# Substitutions in an antibody Fv against ORF_18

The target is ORF_18 from Adoxophyes orana granulovirus: MSCVFAKIFDNTPVSFVFADMELWVGAEETLKILRLPSQALNYIPISEKTSLKQLEQCGENNKLFITTLGVGYLVNLFEQVPERVLTFANLFLTDVVMEIKTDRLLCNIIQTENNVLNLLNTNTIEVV

The starting heavy chain (HC) and light chain (LC), each numbered sequentially: VH: EVQLVQSGAEVKKPGASVKVSCEASGYTSTNYWINWVRQATGQGPEWMGWMDPKSGYTGYAQKFQGRVTLTGDTSISTAYMELSSLRSEDTAVYYCARYVNVDDGGDGNGYFLWGRGTLVTVSS VL: DIVMTQSPSILSASVGDRVTITCRASQTIGSYLAWYQQKPAEAPKLLIYKASTLHSGVPSRFSGSGSGTEFTLTISSLQPDDFGIYYCQQHGRLQLNFGQGTKVEIK

Predicted structure:
């Protein structure tokens, strides 16, 4: 089960889902932050857009999400990219991706440490 | 098919403002965006800006930034273009246009569906 | 800002001639280009969209080609009804700019 989580950008909550080894970002919040028309989503390939219903496969929520590549397609619509747009796409989203990867790495390390400790406690006579 | 009905011709003095309306008939969804274009006699079309009826967000051409205001009223399917501090060089035909997407596959390709235009004349 | 540049500015040709109009974008716009024809006192009419797709009801003597930064509109055999002004328009960015126009006149 994917879980929706949120991070704040400039007092705006931005919804995220990490699924299928990709970070999915709320489409509506992204349009608001970038100040783009809703028709801008038509420039994003269909493979980079989905609904929360499809991501969770057990909900009825039709909230739209886009990949970080999908955000890149929106940035390309600007002739001159505003600093706010660069800050969102290049810094904020990058930080969210790095945080998730770091958390997953730390979880894998802790799980491995616990597995080793469990082996030592249940099979201690083999190890000094 | 959507038809765009614009308000009638206007005559204005320098320094005044003008507000042109554009009513969309036949399609009432707010899932499209309205663009405004002007064309002076003997000149090419000049894109002024877009307005998204759903969000109310706008984007303006740099030349018109600060003088143009694009708005809409979704309850009557009508968009408005207001141009302030009029000068004689603002004499032109002003068109509203709906952007029509031609691909459902999400590549954003399309074209304008044009209104018939509104002549705005600015003279002393 | 993307600049759309058409050439030639004026094109004099005879009925039956093959006519070619070019449009150049200052930055790549993929295939996000439309061609319009404008007659005096009328709104522009769509001819070609997606750089090369002929709009419904437009005569087959019209064709479009190109992608990226360079585009052409071709009229294979000019007819009397084809004189007028032709414009390209980009929509690969949200500033939906036009070319300055090409006037096609009968020689």
């Amino acid at each position: 089960m994917s879980c929706v989580f949120a991070k704040i950008f400039d007092n705006t909550p931005v919804s995220f889902v990490f699924a299928d080894m990709e970070l999915w970002v709320g489409a509506e919040e992204t349009l608001k932050i970038l100040r783009l028309p809703s028709q801008a989503l038509n420039y994003i390939p269909i493979s980079e857009k989905t609904s929360l219903k499809q991501l969770e496969q057990c909900g009825e929520n039709n909230k739209l999400f886009i990949t970080t590549l999908g955000v890149g397609y929106l940035v390309n619509l600007f002739e001159q990219v505003p600093e706010r747009v660069l800050t969102f796409a290049n810094l904020f989203l990058t930080d969210v991706v790095m945080e998730i990867k770091t958390d997953r790495l730390l979880c894998n390390i802790i799980q491995t440490e616990n597995n080793v400790l469990n082996l030592l406690n249940t099979n201690t006579i083999e190890v000094v | 098919e959507v038809q765009l009905v614009q308000s009638g011709a206007e005559v204005k003095k320098p320094g005044a403002s003008v507000k042109v309306s554009c009513e969309a008939s036949g399609y009432t969804s707010t899932n499209y965006w309205i663009n405004w274009v002007r064309q002076a006699t003997g000149q090419g079309p000049e894109w002024m800006g877009w307005m998204d009826p759903k969000s109310g967000y706008t984007g303006y051409a740099q030349k018109f930034q600060g003088r143009v205001t694009l708005t809409g009223d979704t309850s009557i399917s009508t968009a408005y273009m207001e141009l302030s501090s009029l000068r004689s060089e603002d004499t032109a035909v002003y068109y509203c246009a709906r952007y029509v997407n031609v691909d459902d596959g999400g590549d954003g390709n399309g074209y304008f569906l044009w209104g018939r235009g509104t002549l705005v004349t600015v003279s002393s | 800002d993307i600049v759309m540049t058409q050439s030639p500015s004026i094109l004099s040709a005879s009925v039956g001639d093959r006519v070619t109009i070019t449009c150049r974008a200052s930055q790549t716009i993929g295939s996000y280009l439309a061609w319009y024809q404008q007659k005096p006192a009328e709104a522009p009419k769509l001819l070609i969209y997606k750089a090369s797709t002929l709009h419904s009801g437009v005569p087959s003597r019209f064709s479009g080609s190109g992608s990226g930064t360079e585009f052409t509109l071709t009229i294979s055999s000019l007819q009397p009804d084809d004189f007028g002004i032709y414009y390209c328009q980009q929509h690969g960015r949200l500033q939906l700019n036009f070319g300055q126009g090409t006037k096609v006149e009968i020689k």

All structures and binding effects here are computed predictions, not experimental measurements.

## 1. HC D52G

Is HC D52G predicted to give the target a stronger partner than the starting design, our first reference?

Result: No, a far weaker one. HC D52 rests against target P37 and hydrogen-bonds to the backbone and side chain of target S38. Glycine has no side chain to do this, and the mutant cannot be placed reliably on the target, suggesting that the aspartate is an anchor.

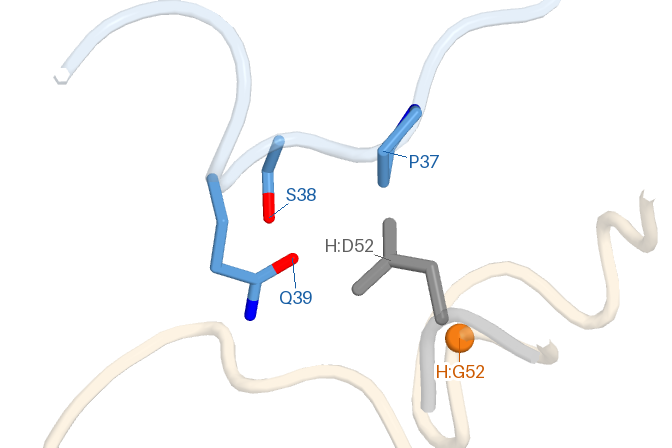
HC D52G laid onto the reference pose near target P37, S38 and Q39, with the old side chain gray, the new residue orange and the target blue. Dashes in these pictures mark polar contacts in a single prediction; only those that persist from model to model count as bonds in the text.

## 2. HC Y99F

True or false: HC Y99F would cost the binder some predicted binding.

Result: False; it gains predicted binding and becomes the reference. HC Y99 only grazes target Y43, and phenylalanine makes no lasting contact, so the contacts leave the gain unexplained. Removing the hydroxyl may spare a poorly satisfied polar group from burial.

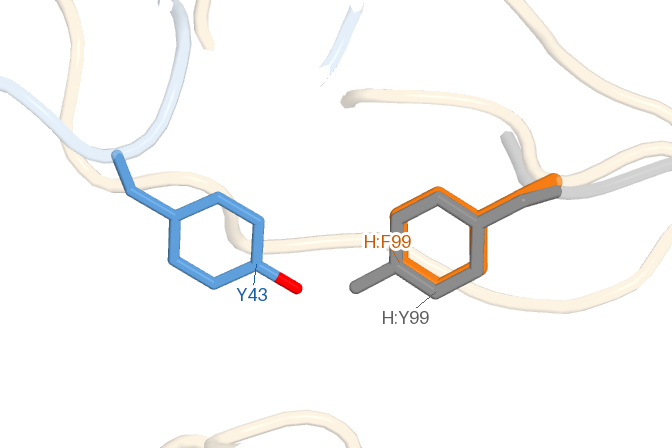
HC Y99F beside target Y43.

## 3. LC H91G

If the LC H91G mutant were made, would it be expected to lose grip on the target?

Result: Yes, its predicted grip loosens. The hydrogen bond from this position's backbone to target Y43 survives, but HC N101 stops packing against target N42. The histidine side chain may help support the neighboring HC loop.

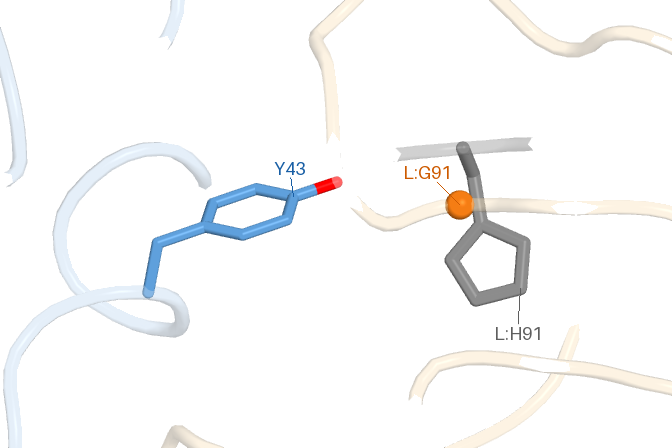
LC H91G beside target Y43.

## 4. HC G108L

Does HC G108L give the target a stronger predicted partner than the reference?

Result: No, a much weaker one. In CDR-H3, HC G108 forms a backbone-to-backbone hydrogen bond with target N42. Leucine trades this for packing against target N42 and Y43, while HC N101 loses its hold on N42. A side chain here probably disturbs the loop's close fit.

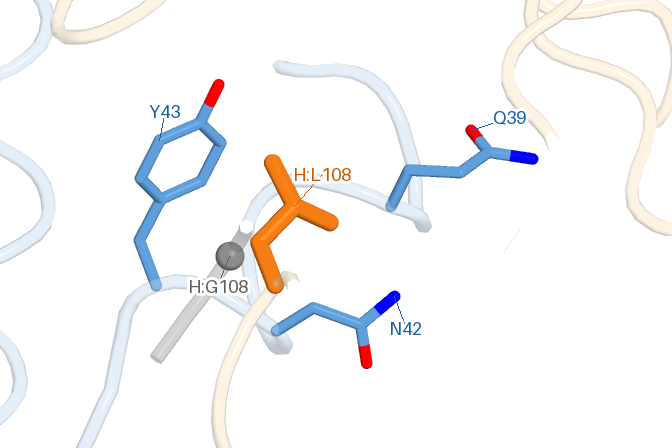
HC G108L with target Q39, N42 and Y43.

## 5. HC W33D

True or false: HC W33D would reduce computed binding.

Result: True, much predicted binding is lost. HC W33 in CDR-H1 lies against target Q39. Aspartate instead touches target P37 and bonds to the Q39 backbone. Some packing appears elsewhere, but hydrogen bonds from HC N101 to target N42 and from LC R93 to target N76 disappear. A small charged group seems a poor replacement for the broad ring.

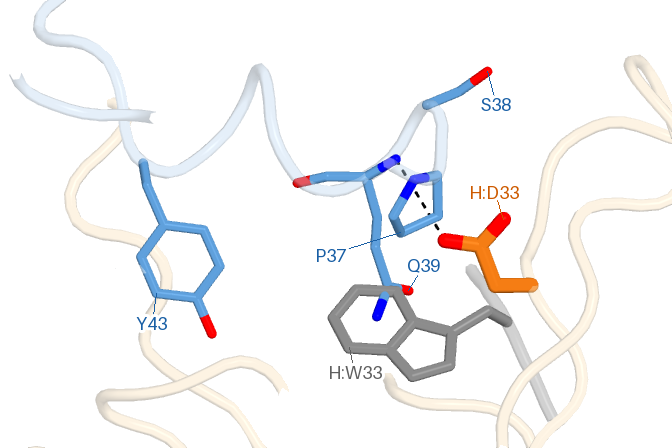
HC W33D with target P37, S38, Q39 and Y43.

## 6. HC D104L

Would the HC D104L mutant be expected to lose grip?

Result: No, its predicted grip stays about the same, and the reference is unchanged. HC D104 in CDR-H3 merely brushes target K49, and leucine finds no steady partner, so the negative charge appears to contribute little.

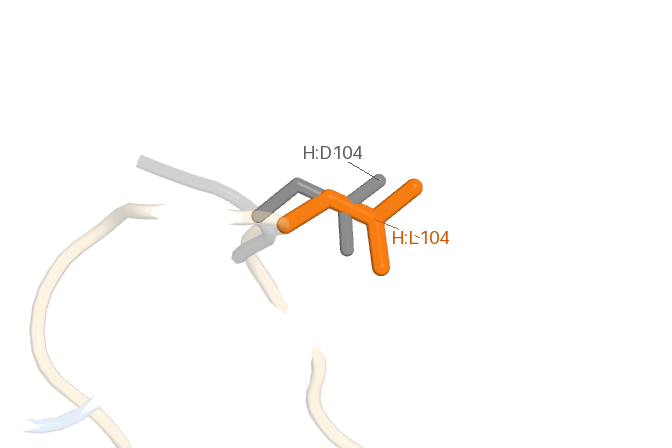
HC D104L, with no target residue near enough to draw.

## 7. HC T30K

Is HC T30K predicted to make a stronger partner than the reference?

Result: No, a roughly equivalent one, which is not kept. Neither threonine nor lysine at this CDR-H1 position engages the target consistently, which probably explains why added length and charge matter little.

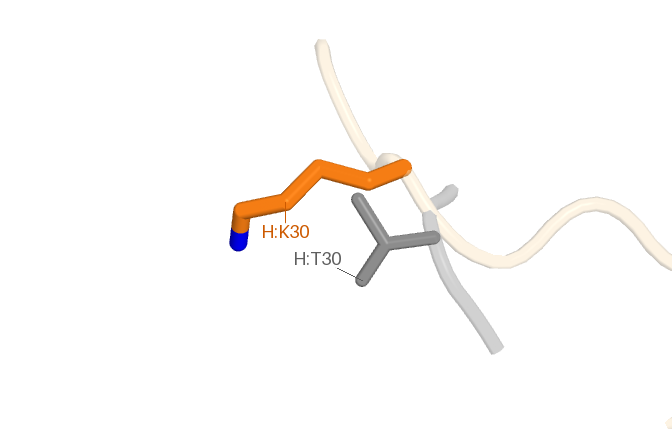
HC T30K, with no target residue within drawing range.

## 8. LC R93K

True or false: LC R93K would sacrifice some predicted binding.

Result: False; predicted binding improves, and the substitution joins HC Y99F in the reference. Lysine keeps this CDR-L3 position's hydrogen bond to the target N76 backbone and its contact with target E79. Its packing against target L77 lapses, while LC Q27 now reaches E79. The slimmer positive side chain may fit better beside that acidic residue.

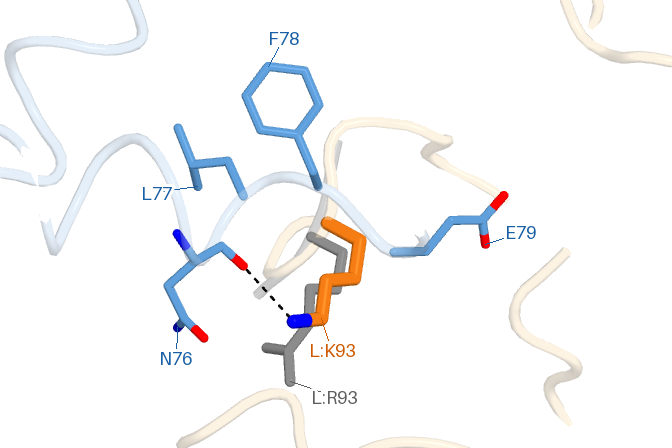
LC R93K with target N76, L77, F78 and E79.

## 9. LC G30L

If LC G30L were introduced, would the modelled grip loosen?

Result: No, it stays much the same, and the reference keeps glycine. This CDR-L1 position makes no persistent target contact before or after, so leucine apparently has nothing to bury itself against.

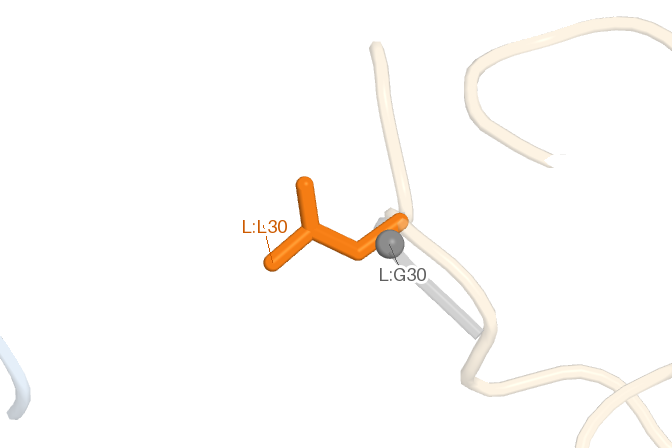
LC G30L, with no target residue close enough to show.

## 10. HC W33D

With LC R93K now present, does HC W33D give the target a stronger predicted partner?

Result: No, a weaker one. Tryptophan covers target P37 and Q39, whereas aspartate contacts only Q39, bonding to its backbone. New packing by HC F99, LC K93 and LC L94 does not compensate. Losses in both backgrounds suggest that the ring is worth more than this hydrogen bond.

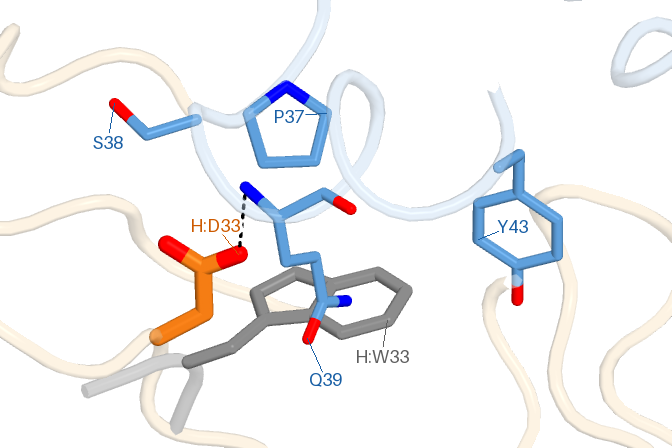
HC W33D beside target P37, S38, Q39 and Y43.

## 11. HC G108R

True or false: HC G108R would cost the binder some computed binding.

Result: True, and the predicted loss is large. Arginine reaches target P45, but the backbone bond to target N42 disappears, as it does with leucine. Since hydrophobic and charged replacements both fare badly, the loop probably needs glycine's small size or backbone freedom.

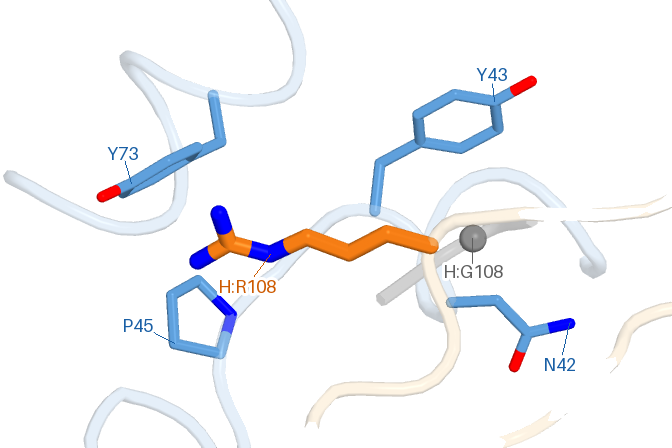
HC G108R with target N42, Y43, P45 and Y73.

## 12. HC G110F

If the HC G110F mutant were made, would it be expected to lose grip?

Result: No, its predicted grip tightens, and it becomes the reference. HC G110 in CDR-H3 has no stable target contact, whereas phenylalanine settles against target N42 and Y43. HC W33 and F99 also gain contacts, although the LC loses some with target E79. The ring plausibly fills unused space beside the target helix.

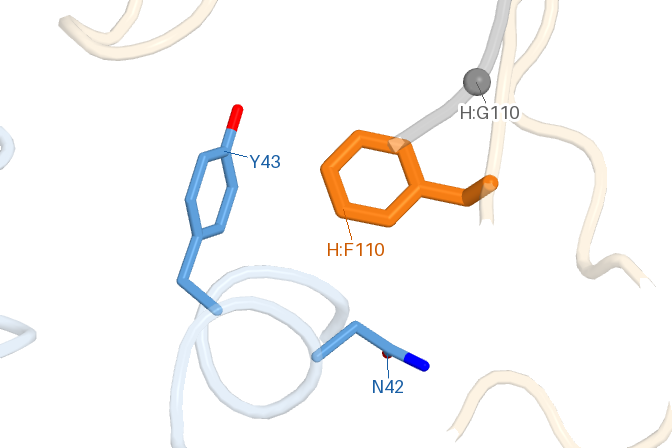
HC G110F with target N42 and Y43.

## 13. HC D52N

Does HC D52N offer the target a stronger predicted partner than the reference?

Result: No, a far weaker one. Despite its similar size, asparagine maintains neither the packing against target P37 nor the bonds to target S38, and contacts in other loops also fall away. Together with HC D52G, this suggests a need for the carboxylate, whose oxygens can both accept hydrogen bonds.

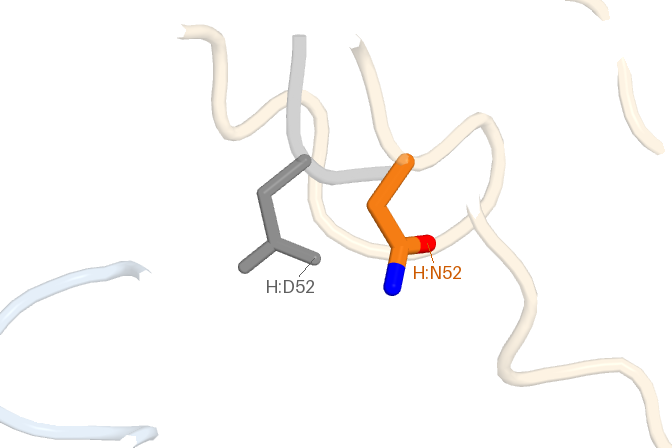
HC D52N, with the old binder laid onto the new pose and no target residue near enough to draw.

## 14. HC W50R

True or false: HC W50R would weaken predicted binding.

Result: True, predicted binding drops sharply. HC W50 in CDR-H2 sits against target P37, while arginine makes no steady contact. HC G105 and G108 also lose their backbone bonds to target N42, and new LC contacts do not make up the difference. Proline's ring likely suits an aromatic face better than a flexible, charged chain.

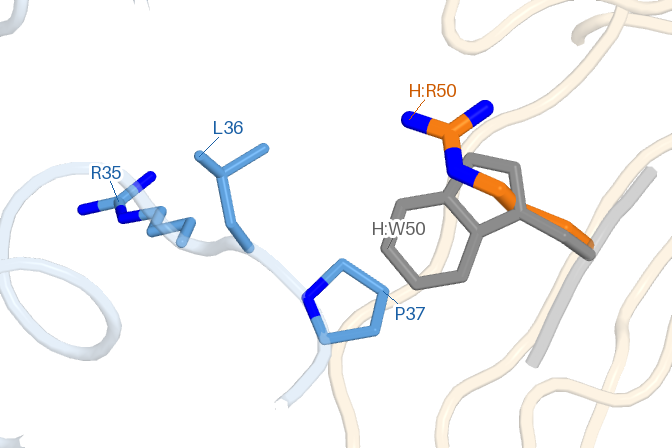
HC W50R with target R35, L36 and P37.

## 15. HC Y32V

Would the HC Y32V mutant have a looser modelled grip?

Result: No, it is about unchanged, and the reference keeps tyrosine. Valine preserves this CDR-H1 position's packing against target Q39, so the ring seems dispensable. LC L94 loses contact with target L36 at little apparent cost.

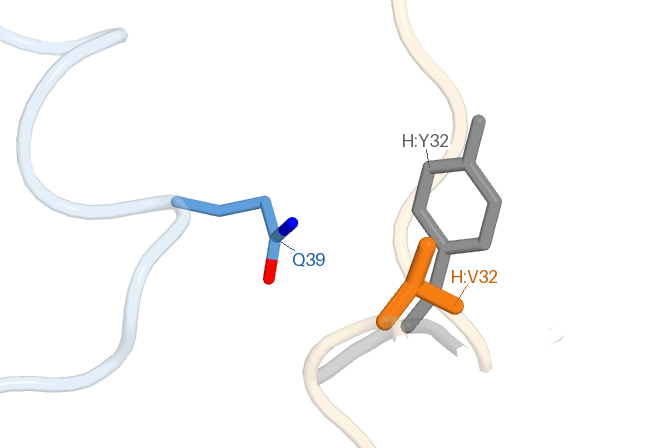
HC Y32V beside target Q39.

## 16. LC Y32W

Is LC Y32W predicted to give the target a stronger partner?

Result: No, a comparable one, which is not carried forward. Either ring at this CDR-L1 position lies against target Y43, and the mutant loses the bond from HC G105 to target N42. The larger ring appears to offer no net benefit.

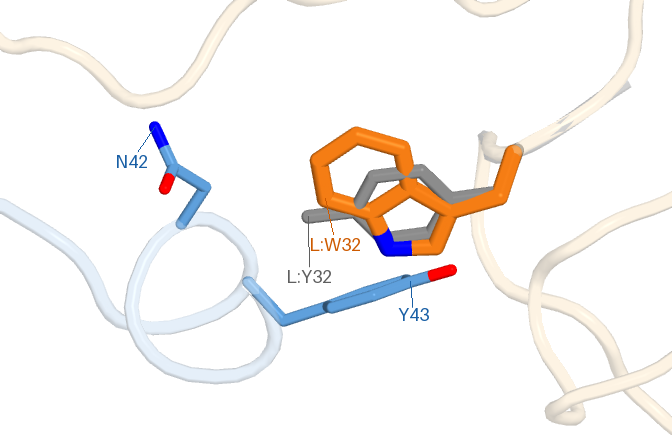
LC Y32W with target N42 and Y43.

## What the predictions favor

The best design combines HC Y99F/G110F with LC R93K and is predicted to bind far better than the start, with a confidently modelled interface.

Its sequence: VH: EVQLVQSGAEVKKPGASVKVSCEASGYTSTNYWINWVRQATGQGPEWMGWMDPKSGYTGYAQKFQGRVTLTGDTSISTAYMELSSLRSEDTAVYYCARFVNVDDGGDGNFYFLWGRGTLVTVSS VL: DIVMTQSPSILSASVGDRVTITCRASQTIGSYLAWYQQKPAEAPKLLIYKASTLHSGVPSRFSGSGSGTEFTLTISSLQPDDFGIYYCQQHGKLQLNFGQGTKVEIK

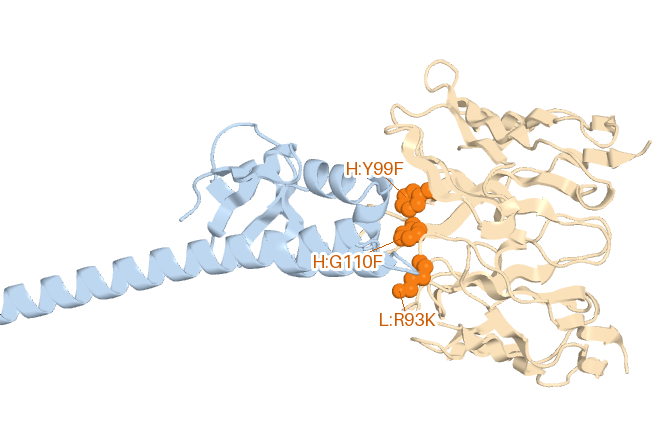
The whole final complex, with the target pale blue, the binder pale orange and the side chains of HC Y99F/G110F and LC R93K as orange spheres.

Around target P37, S38 and Q39, the predictions favor tryptophans at HC 33 and 50 for packing and aspartate at HC 52 for hydrogen bonding. At target N42 and Y43, they favor glycine at HC 108 for a close backbone approach, phenylalanines at HC 99 and 110, and histidine over glycine at LC 91. Along target N76 to E79, they prefer lysine to arginine at LC 93. Nearby, LC L94 and Q95 contact target L77 and E79 respectively, though neither binder position is varied.

The substitutions to avoid are those that put charged residues in place of HC W33 or W50, remove the HC D52 carboxylate, add bulk at HC G108 or strip the side chain from LC H91. Those tried at HC 30, 32 and 104 and at LC 30 and 32 make little difference to predicted binding.